# Walking through a nanobody interface with a HEPN domain protein

The target was a HEPN domain-containing protein from Alphaproteobacteria.

Target sequence: MTPQAEASLVRARRDIDEARLIASLGLHGQAARSAYYAAFHAAEALIVERTGRIAKTHRGVHATFSRVTMDGDPGDRELWRTLPDAYRYKELADYSIDPDAIVRDTAAATLIDDATRFVARVAEMLAPPPSEA

Starting nanobody, numbered sequentially along the chain: QVQLQESGGGLVQAGGSLRLSCAASGSIQSSKAYGWYRQAPGKEREFVAAIPNPTRGVYADSVKGRFTISRDNAKNTVYLQMNSLKPEDTAVYYCAVGNPKGSNNIYWGQGTQVTVSS

In silico complex, binder last:
């Protein structure tokens, strides 16, 4: 794993921790935003490791992540939907007068759990094989 | 259990400033989130600001640009700097702490009254 990919994963793990902290105060819209950025930075880690480049926009990250995972394990396909699904909640939170009234506690908890699994799966894909450890 | 004690409330003219303080029992912990809520008479308690880490505040839209949350780990204190106060900011302000490891419980202070006169 390159230093750039590792840095993005560190950010992703920090965003998960932050999402749980924010949710613990009842701020479910803000927590969903942090969960999105966790998945976003994990996607960036995979993209930079596979392509050497970093997309500059949300759309670019989503499109490139979809492309670099297209030929992977079909069992991951539902998990990869975490990225666009969390983005929809992030947009609801960004454009709502009261984002924490729009995003329910159960939706935030689900997104945080999904983002946690998303980050863990990317980290597994980028980890060296066990025989090298 | 965390114990929270608010101070710094009072009566202030519209356009004025106040600084609220929240002293936490023991050290302020990076494993917990701290914040401020407020409740006006006859209204539901509403979010004002949270500080999930020392460098990042999260704010309700109604207070963005006017309020600043901060924390001082050396003094075990969370602050809310309130500038450009409006009569609609009149409320009891509560310090809050959340624990992401436990059940979804928010622990509240006793509250401090802020009254903004026109």
């Amino acid at each position: 794993m390159t230093p750039q990919a590792e840095a993005s994963l560190v950010r992703a793990r920090r965003d998960i921790d932050e999402a749980r902290l924010i949710a613990s105060l009842g701020l479910h819209g803000q927590a969903a935003r942090s969960a999105y950025y966790a998945a976003f930075h994990a996607a960036e880690a995979l993209i930079v490791e596979r392509t050497g480049r970093i997309a500059k926009t949300h759309r670019g990250v989503h499109a490139t992540f979809s492309r670099v995972t297209m030929d992977g394990d079909p069992g991951d396909r539902e998990l990869w939907r975490t990225l666009p699904d969390a983005y929809r909640y992030k947009e609801l939170a960004d454009y709502s007068i009261d984002p924490d009234a729009i995003v329910r506690d159960t939706a935030a908890a689900t997104l945080i759990d999904d983002a946690t699994r998303f980050v863990a799966r990317v980290a597994e894909m980028l980890a060296p094989p066990p025989s090298e450890a | 259990q965390v114990q929270l004690q608010e101070s710094g409330g009072g009566l202030v003219q519209a356009g004025g400033s106040l600084r609220l303080s929240c002293a936490a029992s023991g050290s302020i912990q990076s494993s917990k989130a701290y914040g401020w809520y407020r409740q006006a008479p006859g209204k539901e308690r509403e979010f004002v600001a949270a500080i999930p880490n020392p460098t990042r505040g999260v704010y309700a839209d109604s207070v963005k640009g006017r309020f600043t949350i901060s924390r001082d780990n050396a003094k075990n204190t969370v602050y809310l700097q309130m500038n450009s106060l409006k009569p609609e900011d009149t409320a009891v302000y509560y310090c809050a702490v959340g624990n992401p490891k436990g059940s979804n419980n928010i622990y509240w202070g006793q509250g401090t009254q802020v009254t903004v006169s026109s």

All structures here were computed, so every effect on binding is a prediction rather than a measurement.

## CDR2 and the rim around target L21 and L25

The first step made R56P/Y59L in the binder's CDR2. R56 had lain against target E18 and formed a salt bridge with it, while Y59 had only grazed target Q30. With this pair, the binder was predicted to bind much less avidly, and the starting sequence remained the working design. The variant could not be placed reliably on the target. Proline removes the charge and restricts the backbone, either of which might have unsettled the loop.

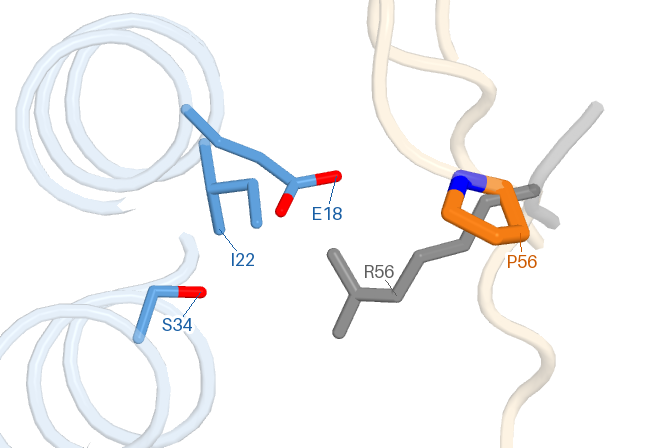
R56P overlaid on the working design's pose near target E18, I22 and S34, with the old side chain gray, the new one orange and target residues blue. Throughout, dashed lines are the polar contacts of just the one model drawn; the discussion ignores those that don't recur across predictions.

The second step, S31R/G35K/N99D, changed binder residues that had brushed target L21, L25 and S24, respectively. Predicted affinity was severely compromised, and the mutations were dropped. No trustworthy pose emerged. One suspect was G35K, which put a long, charged side chain near a hydrophobic leucine where there had been only a hydrogen.

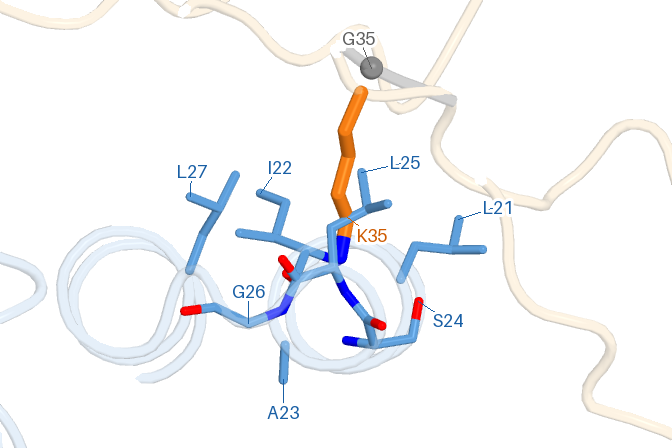
G35K superimposed on the working design's pose, beside target residues L21 through L27.

Next came A33P/G98K. Binder A33 had rested on target L21 and L25, and G98 had skimmed target S24 and L25. The variant's modelled affinity appeared far lower than the working design's. Its placement was uncertain, but proline may have distorted CDR1, or lysine may have lacked room at the base of CDR3.

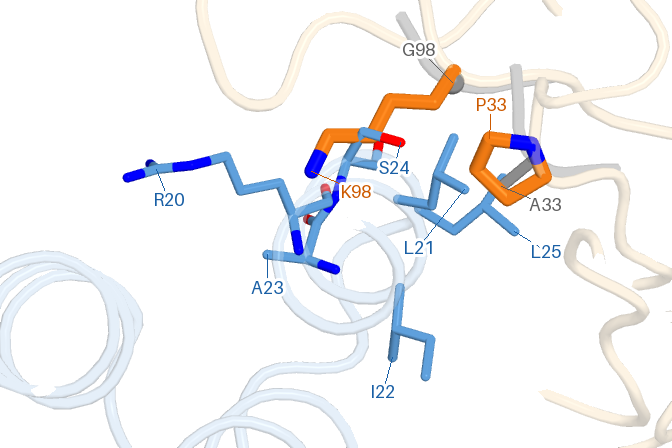
A33P/G98K overlaid on the working design's pose, with target residues R20 through L25.

S30T/S31T/Y34F altered CDR1, where both serines had lightly touched target L21 and Y34 had just reached target L25. With these mutations, the binder was expected to hold the target less avidly, so none was kept. There was no dependable pose to explain the loss. Threonine adds a methyl group and phenylalanine removes a hydroxyl, and even such small changes can alter a loop's shape.

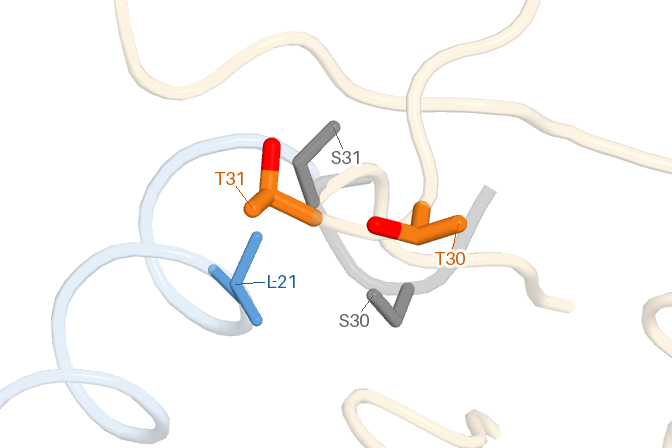
S30T/S31T beside target L21.

The fifth step was P52L/N53I/N99Q. Binder P52 had leaned on target I22, N53 had hydrogen-bonded to target E18, and N99 had grazed target S24. Computed affinity was compromised, and the working design stood. The new contacts could not be assigned, but an isoleucine side chain cannot donate a hydrogen bond, making the loss of that link to E18 a plausible cost.

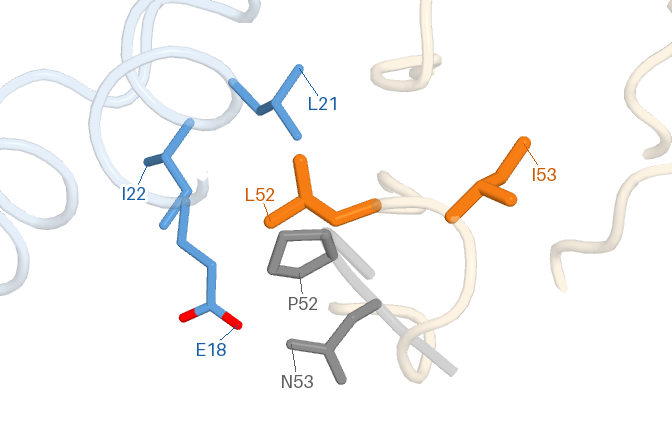
P52L/N53I with target E18, L21 and I22.

N53L/V58L/G98K replaced the same asparagine, along with binder V58, which had sat against target Q30, and G98, near target S24 and L25. By prediction, this variant's affinity seemed far below the working design's. It found no convincing orientation. Both the loss of the asparagine and the lysine at 98 echoed earlier setbacks, though the separate effects could not be untangled.

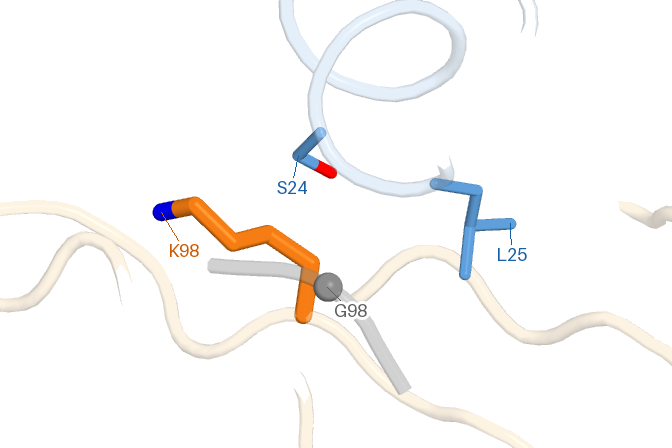
G98K laid over the working design's pose, next to target S24 and L25.

In S30N/S31Y/R56G, the binder gave up the serines bordering target L21 and the arginine paired with target E18. With this set, it was predicted to bind less avidly, and nothing was carried forward. The pose was unresolved. Glycine would leave no side chain to cover E18 and could loosen CDR2, although the bulky tyrosine might also have contributed.

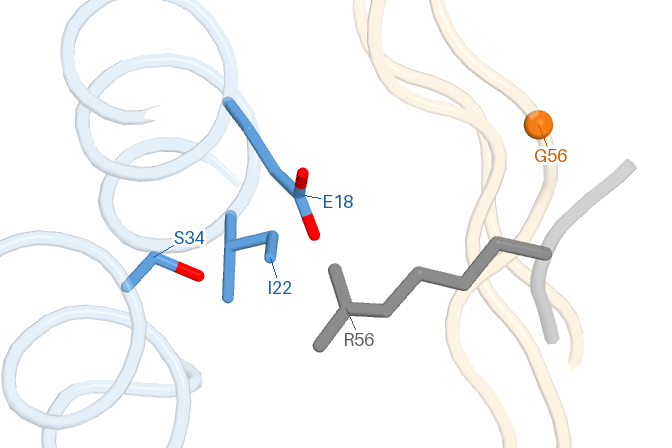
R56G near target E18, I22 and S34.

The eighth step, Y34S/G35L, changed neighboring binder residues that had made glancing contact with target L25. Modelled affinity was heavily compromised, leaving the starting sequence in place. No reliable complex was obtained. Since charged and hydrophobic replacements for G35 had both accompanied large losses, limited space was a reasonable inference. Removing the Y34 ring could also have weakened the nanobody's own packing.

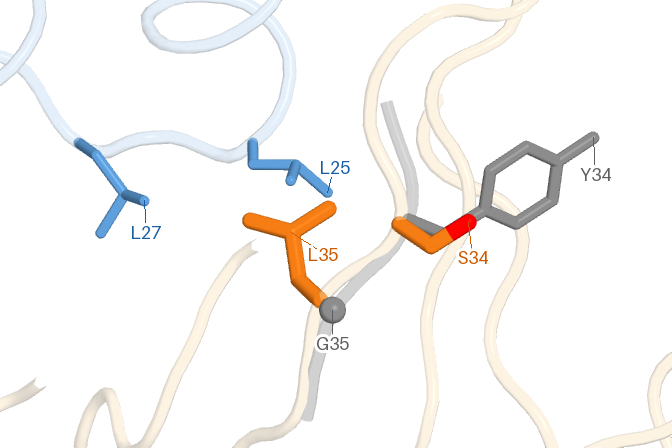
Y34S/G35L superimposed on the working design's pose, with target L25 and L27.

## CDR2 along the target helix at E18

The ninth step combined P52V/S103D. Binder P52 had rested against target I22, whereas S103 in CDR3 had no persistent partner on the target. The variant's predicted affinity appeared higher, and it became the working design. V52 lay against target E18 and L21, while D103 still made no lasting contact. This suggested that a compact, branched side chain suited the helix surface, though valine was not tested alone. The larger leucine had been tried only alongside the loss of N53, so it offered no clean comparison.

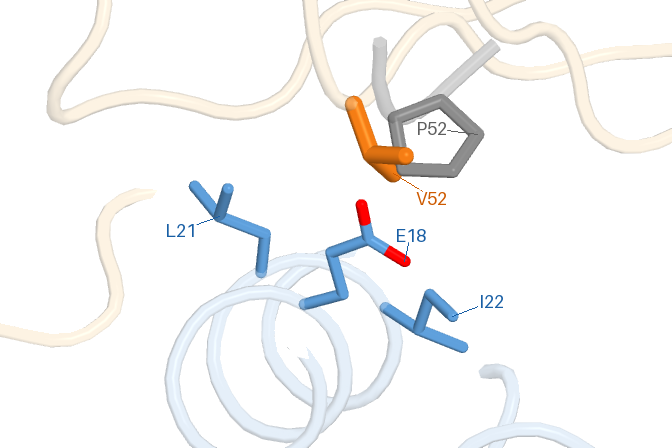
P52V with target E18, L21 and I22.

Q29S/R56L followed. Binder Q29 had not consistently reached the target, and R56 still held its salt bridge to target E18. With these mutations, the binder was expected to bind more avidly, and both joined the working design. S29 remained unengaged, while L56 settled against E18. Glutamate has methylene groups beneath its charged tip, and leucine may have covered them with less loss of freedom than a flexible arginine. The salt bridge thus seemed dispensable, and the earlier proline and glycine may simply have lacked leucine's reach.

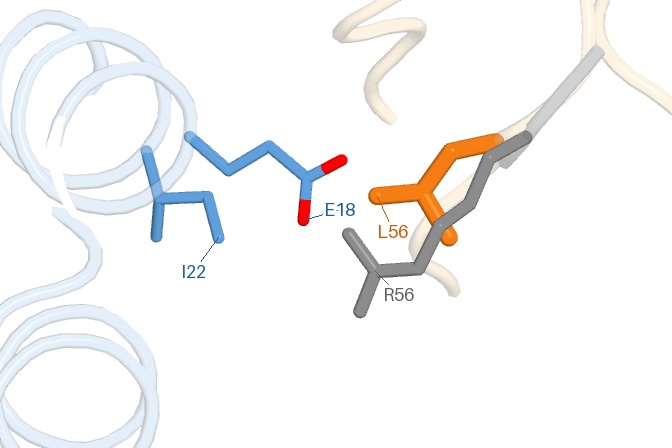
R56L beside target E18 and I22.

## CDR1, CDR3 and the end of the target helix

The eleventh step was S31R/P100S. Binder S31 had brushed target L21, and P100 had nestled against target R20, L21 and S24. Compared with the working design, the variant seemed to have lower computed affinity, and it was set aside. R31 still only grazed L21, while S100 kept R20 and L21 but no longer pressed against S24. The loss of that packing, or of proline's rigidity, may have mattered, and arginine brought no evident compensation.

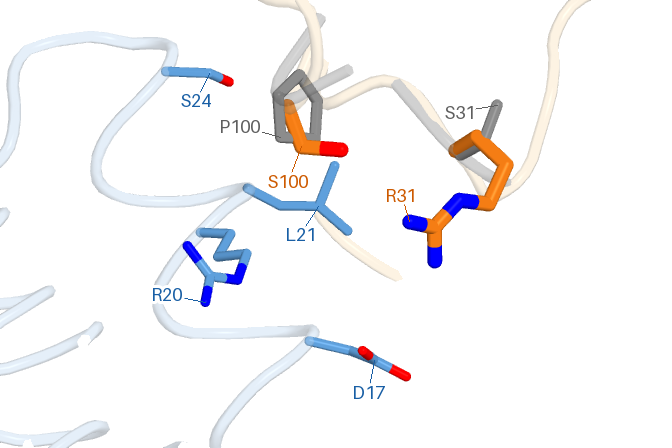
S31R/P100S with target D17, R20, L21 and S24.

I28T/S30T/G98V involved binder I28, which had no regular target contact, S30 at the fringe of target L21, and G98 beside target S24 and L25. Predicted affinity was badly compromised, and the set was discarded. The binder could not be positioned with confidence. Valine, like lysine before it, may have crowded position 98 or disfavored a backbone shape open to glycine.

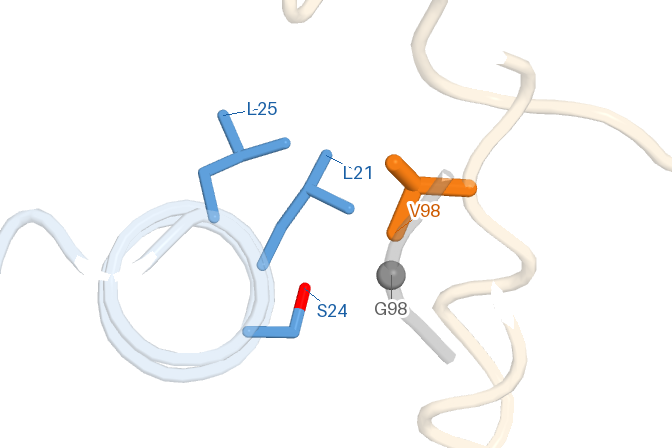
G98V near target L21, S24 and L25.

G98V/N104T paired the same glycine replacement with a change at binder N104, which had made no sustained contact with the target. With this pair, the binder was modelled as binding far less avidly, so the working design was unchanged. Again there was no credible pose. Every variant lacking G98 had suffered a large predicted loss despite differing companion mutations, which strongly implicated the glycine without isolating it.

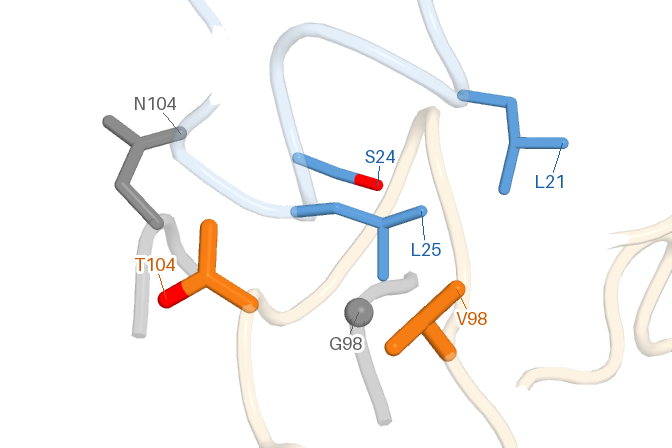
G98V/N104T with target L21, S24 and L25.

The fourteenth step made A50Q/V97I/I106T. Binder A50 had skimmed target L25 and L27, V97 had just met L25, and I106 had packed against it. The variant's predicted affinity looked far lower than the working design's, and it was rejected. Its contacts were uncertain. All three mutations surrounded target L25, where extra bulk at 50 and 97, or extra polarity at 50 and 106, could have spoiled a hydrophobic fit.

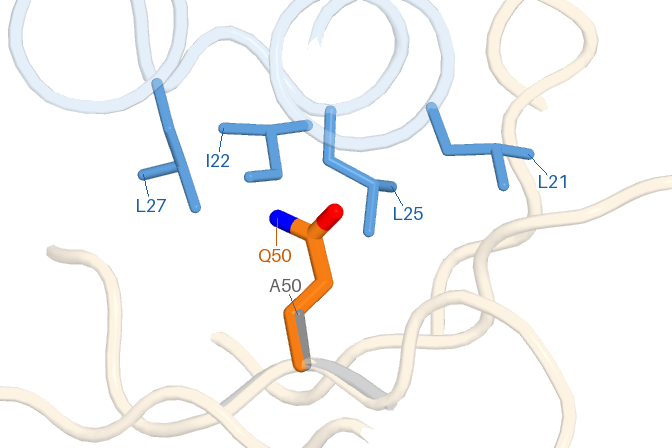
A50Q overlaid on the working design's pose, among target L21, I22, L25 and L27.

## The loops flanking target L21 and I22

K32Q/N104T changed binder K32, which had lightly touched target L21, and the unengaged N104. Computed affinity was compromised, and the pair was not adopted at this step. Q32 still grazed L21 and T104 found no stable partner, so the contacts did not explain the decline.

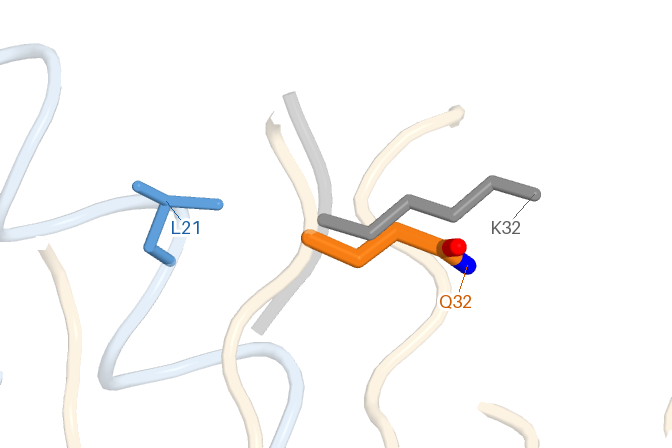
K32Q beside target L21.

In N53L/N99T, the replaced binder residues had supplied the hydrogen bond to target E18 and a faint contact with target S24, respectively. With these mutations, the binder was predicted to bind less avidly, and both asparagines stayed. L53 merely brushed target E18 and L21, while T99 behaved much like N99. The missing hydrogen bond was the likeliest cause, consistent with the earlier hydrophobic replacements at 53.

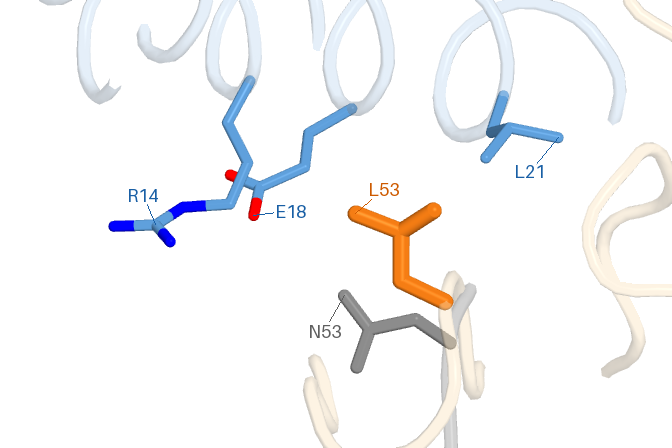
N53L with target R14, E18 and L21.

The seventeenth step was K32Q/V58L/N104T. In the working design, K32 had grazed target L21, V58 had only marginal contact with target L27 and Q30, and N104 had no steady partner. The variant's modelled affinity appeared higher, and all three mutations were kept. L58 now packed against target I22, Q32 no longer reliably met L21, and T104 just reached target D105. Elsewhere, binder P100 lost its packing against target R20, L21 and S24.

Because K32Q/N104T alone had lowered predicted affinity in the same working design, the gain could be credited to adding V58L. Leucine's extra length probably let it reach the hydrophobic I22. Its appearance in the sixth step had been in a different background, where N53L and G98K may have masked any benefit.

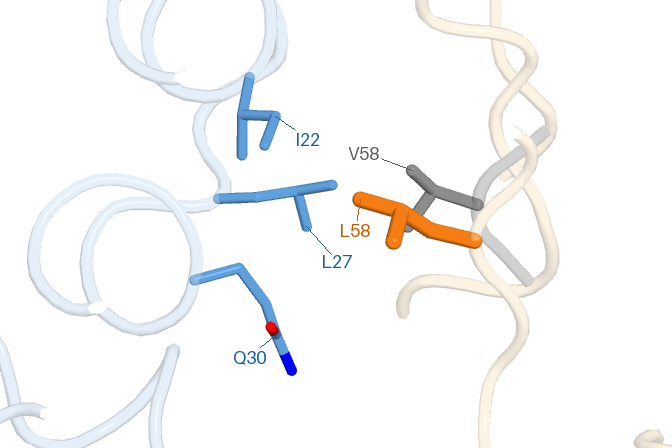
V58L with target I22, L27 and Q30.

## The interface as a whole

The best design carried Q29S/K32Q/P52V/R56L/V58L/S103D/N104T. It was predicted to bind far better than the starting nanobody, with moderate confidence in the modelled interface.

Final sequence: QVQLQESGGGLVQAGGSLRLSCAASGSISSSQAYGWYRQAPGKEREFVAAIVNPTLGLYADSVKGRFTISRDNAKNTVYLQMNSLKPEDTAVYYCAVGNPKGDTNIYWGQGTQVTVSS

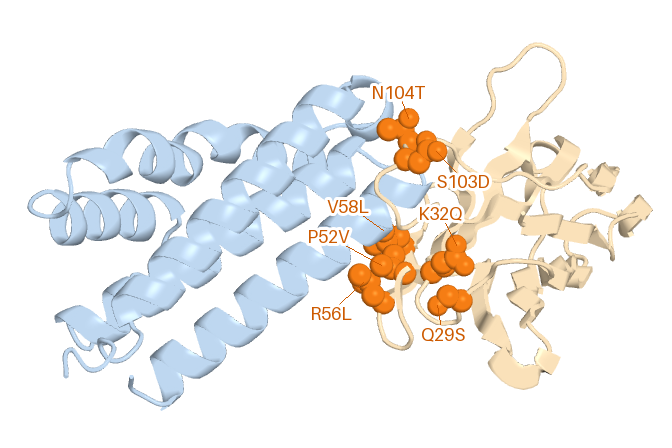
The whole final complex, with the target pale blue, the binder pale orange and side chains that differ from the start shown as orange spheres.

The predictions favored close hydrophobic coverage of target L21, I22, L25 and L27. Binder A33 offered a small side chain to L21 and L25, V52 a compact branched one to L21 and I22, and L58 a longer one to I22. Binder I106 covered target L25, while in the framework F47 lay against target L27 and Y37 hydrogen-bonded to the backbone of L25.

Toward the polar part of the helix, the predictions favored a hydrogen-bonding asparagine at binder position 53 and a nonpolar leucine at 56, both facing target E18. Binder T55, though never mutated, hydrogen-bonded to target R14 in the final model.

The changes to avoid were inferred from combined mutations: side chains in place of binder G35 or G98, proline at 33, proline or glycine at 56, hydrophobic replacements for N53, and added bulk or polarity around target L25. Overall, the predictions favored leaving the snug surroundings of that leucine intact while fitting aliphatic CDR2 side chains to the helix beside it.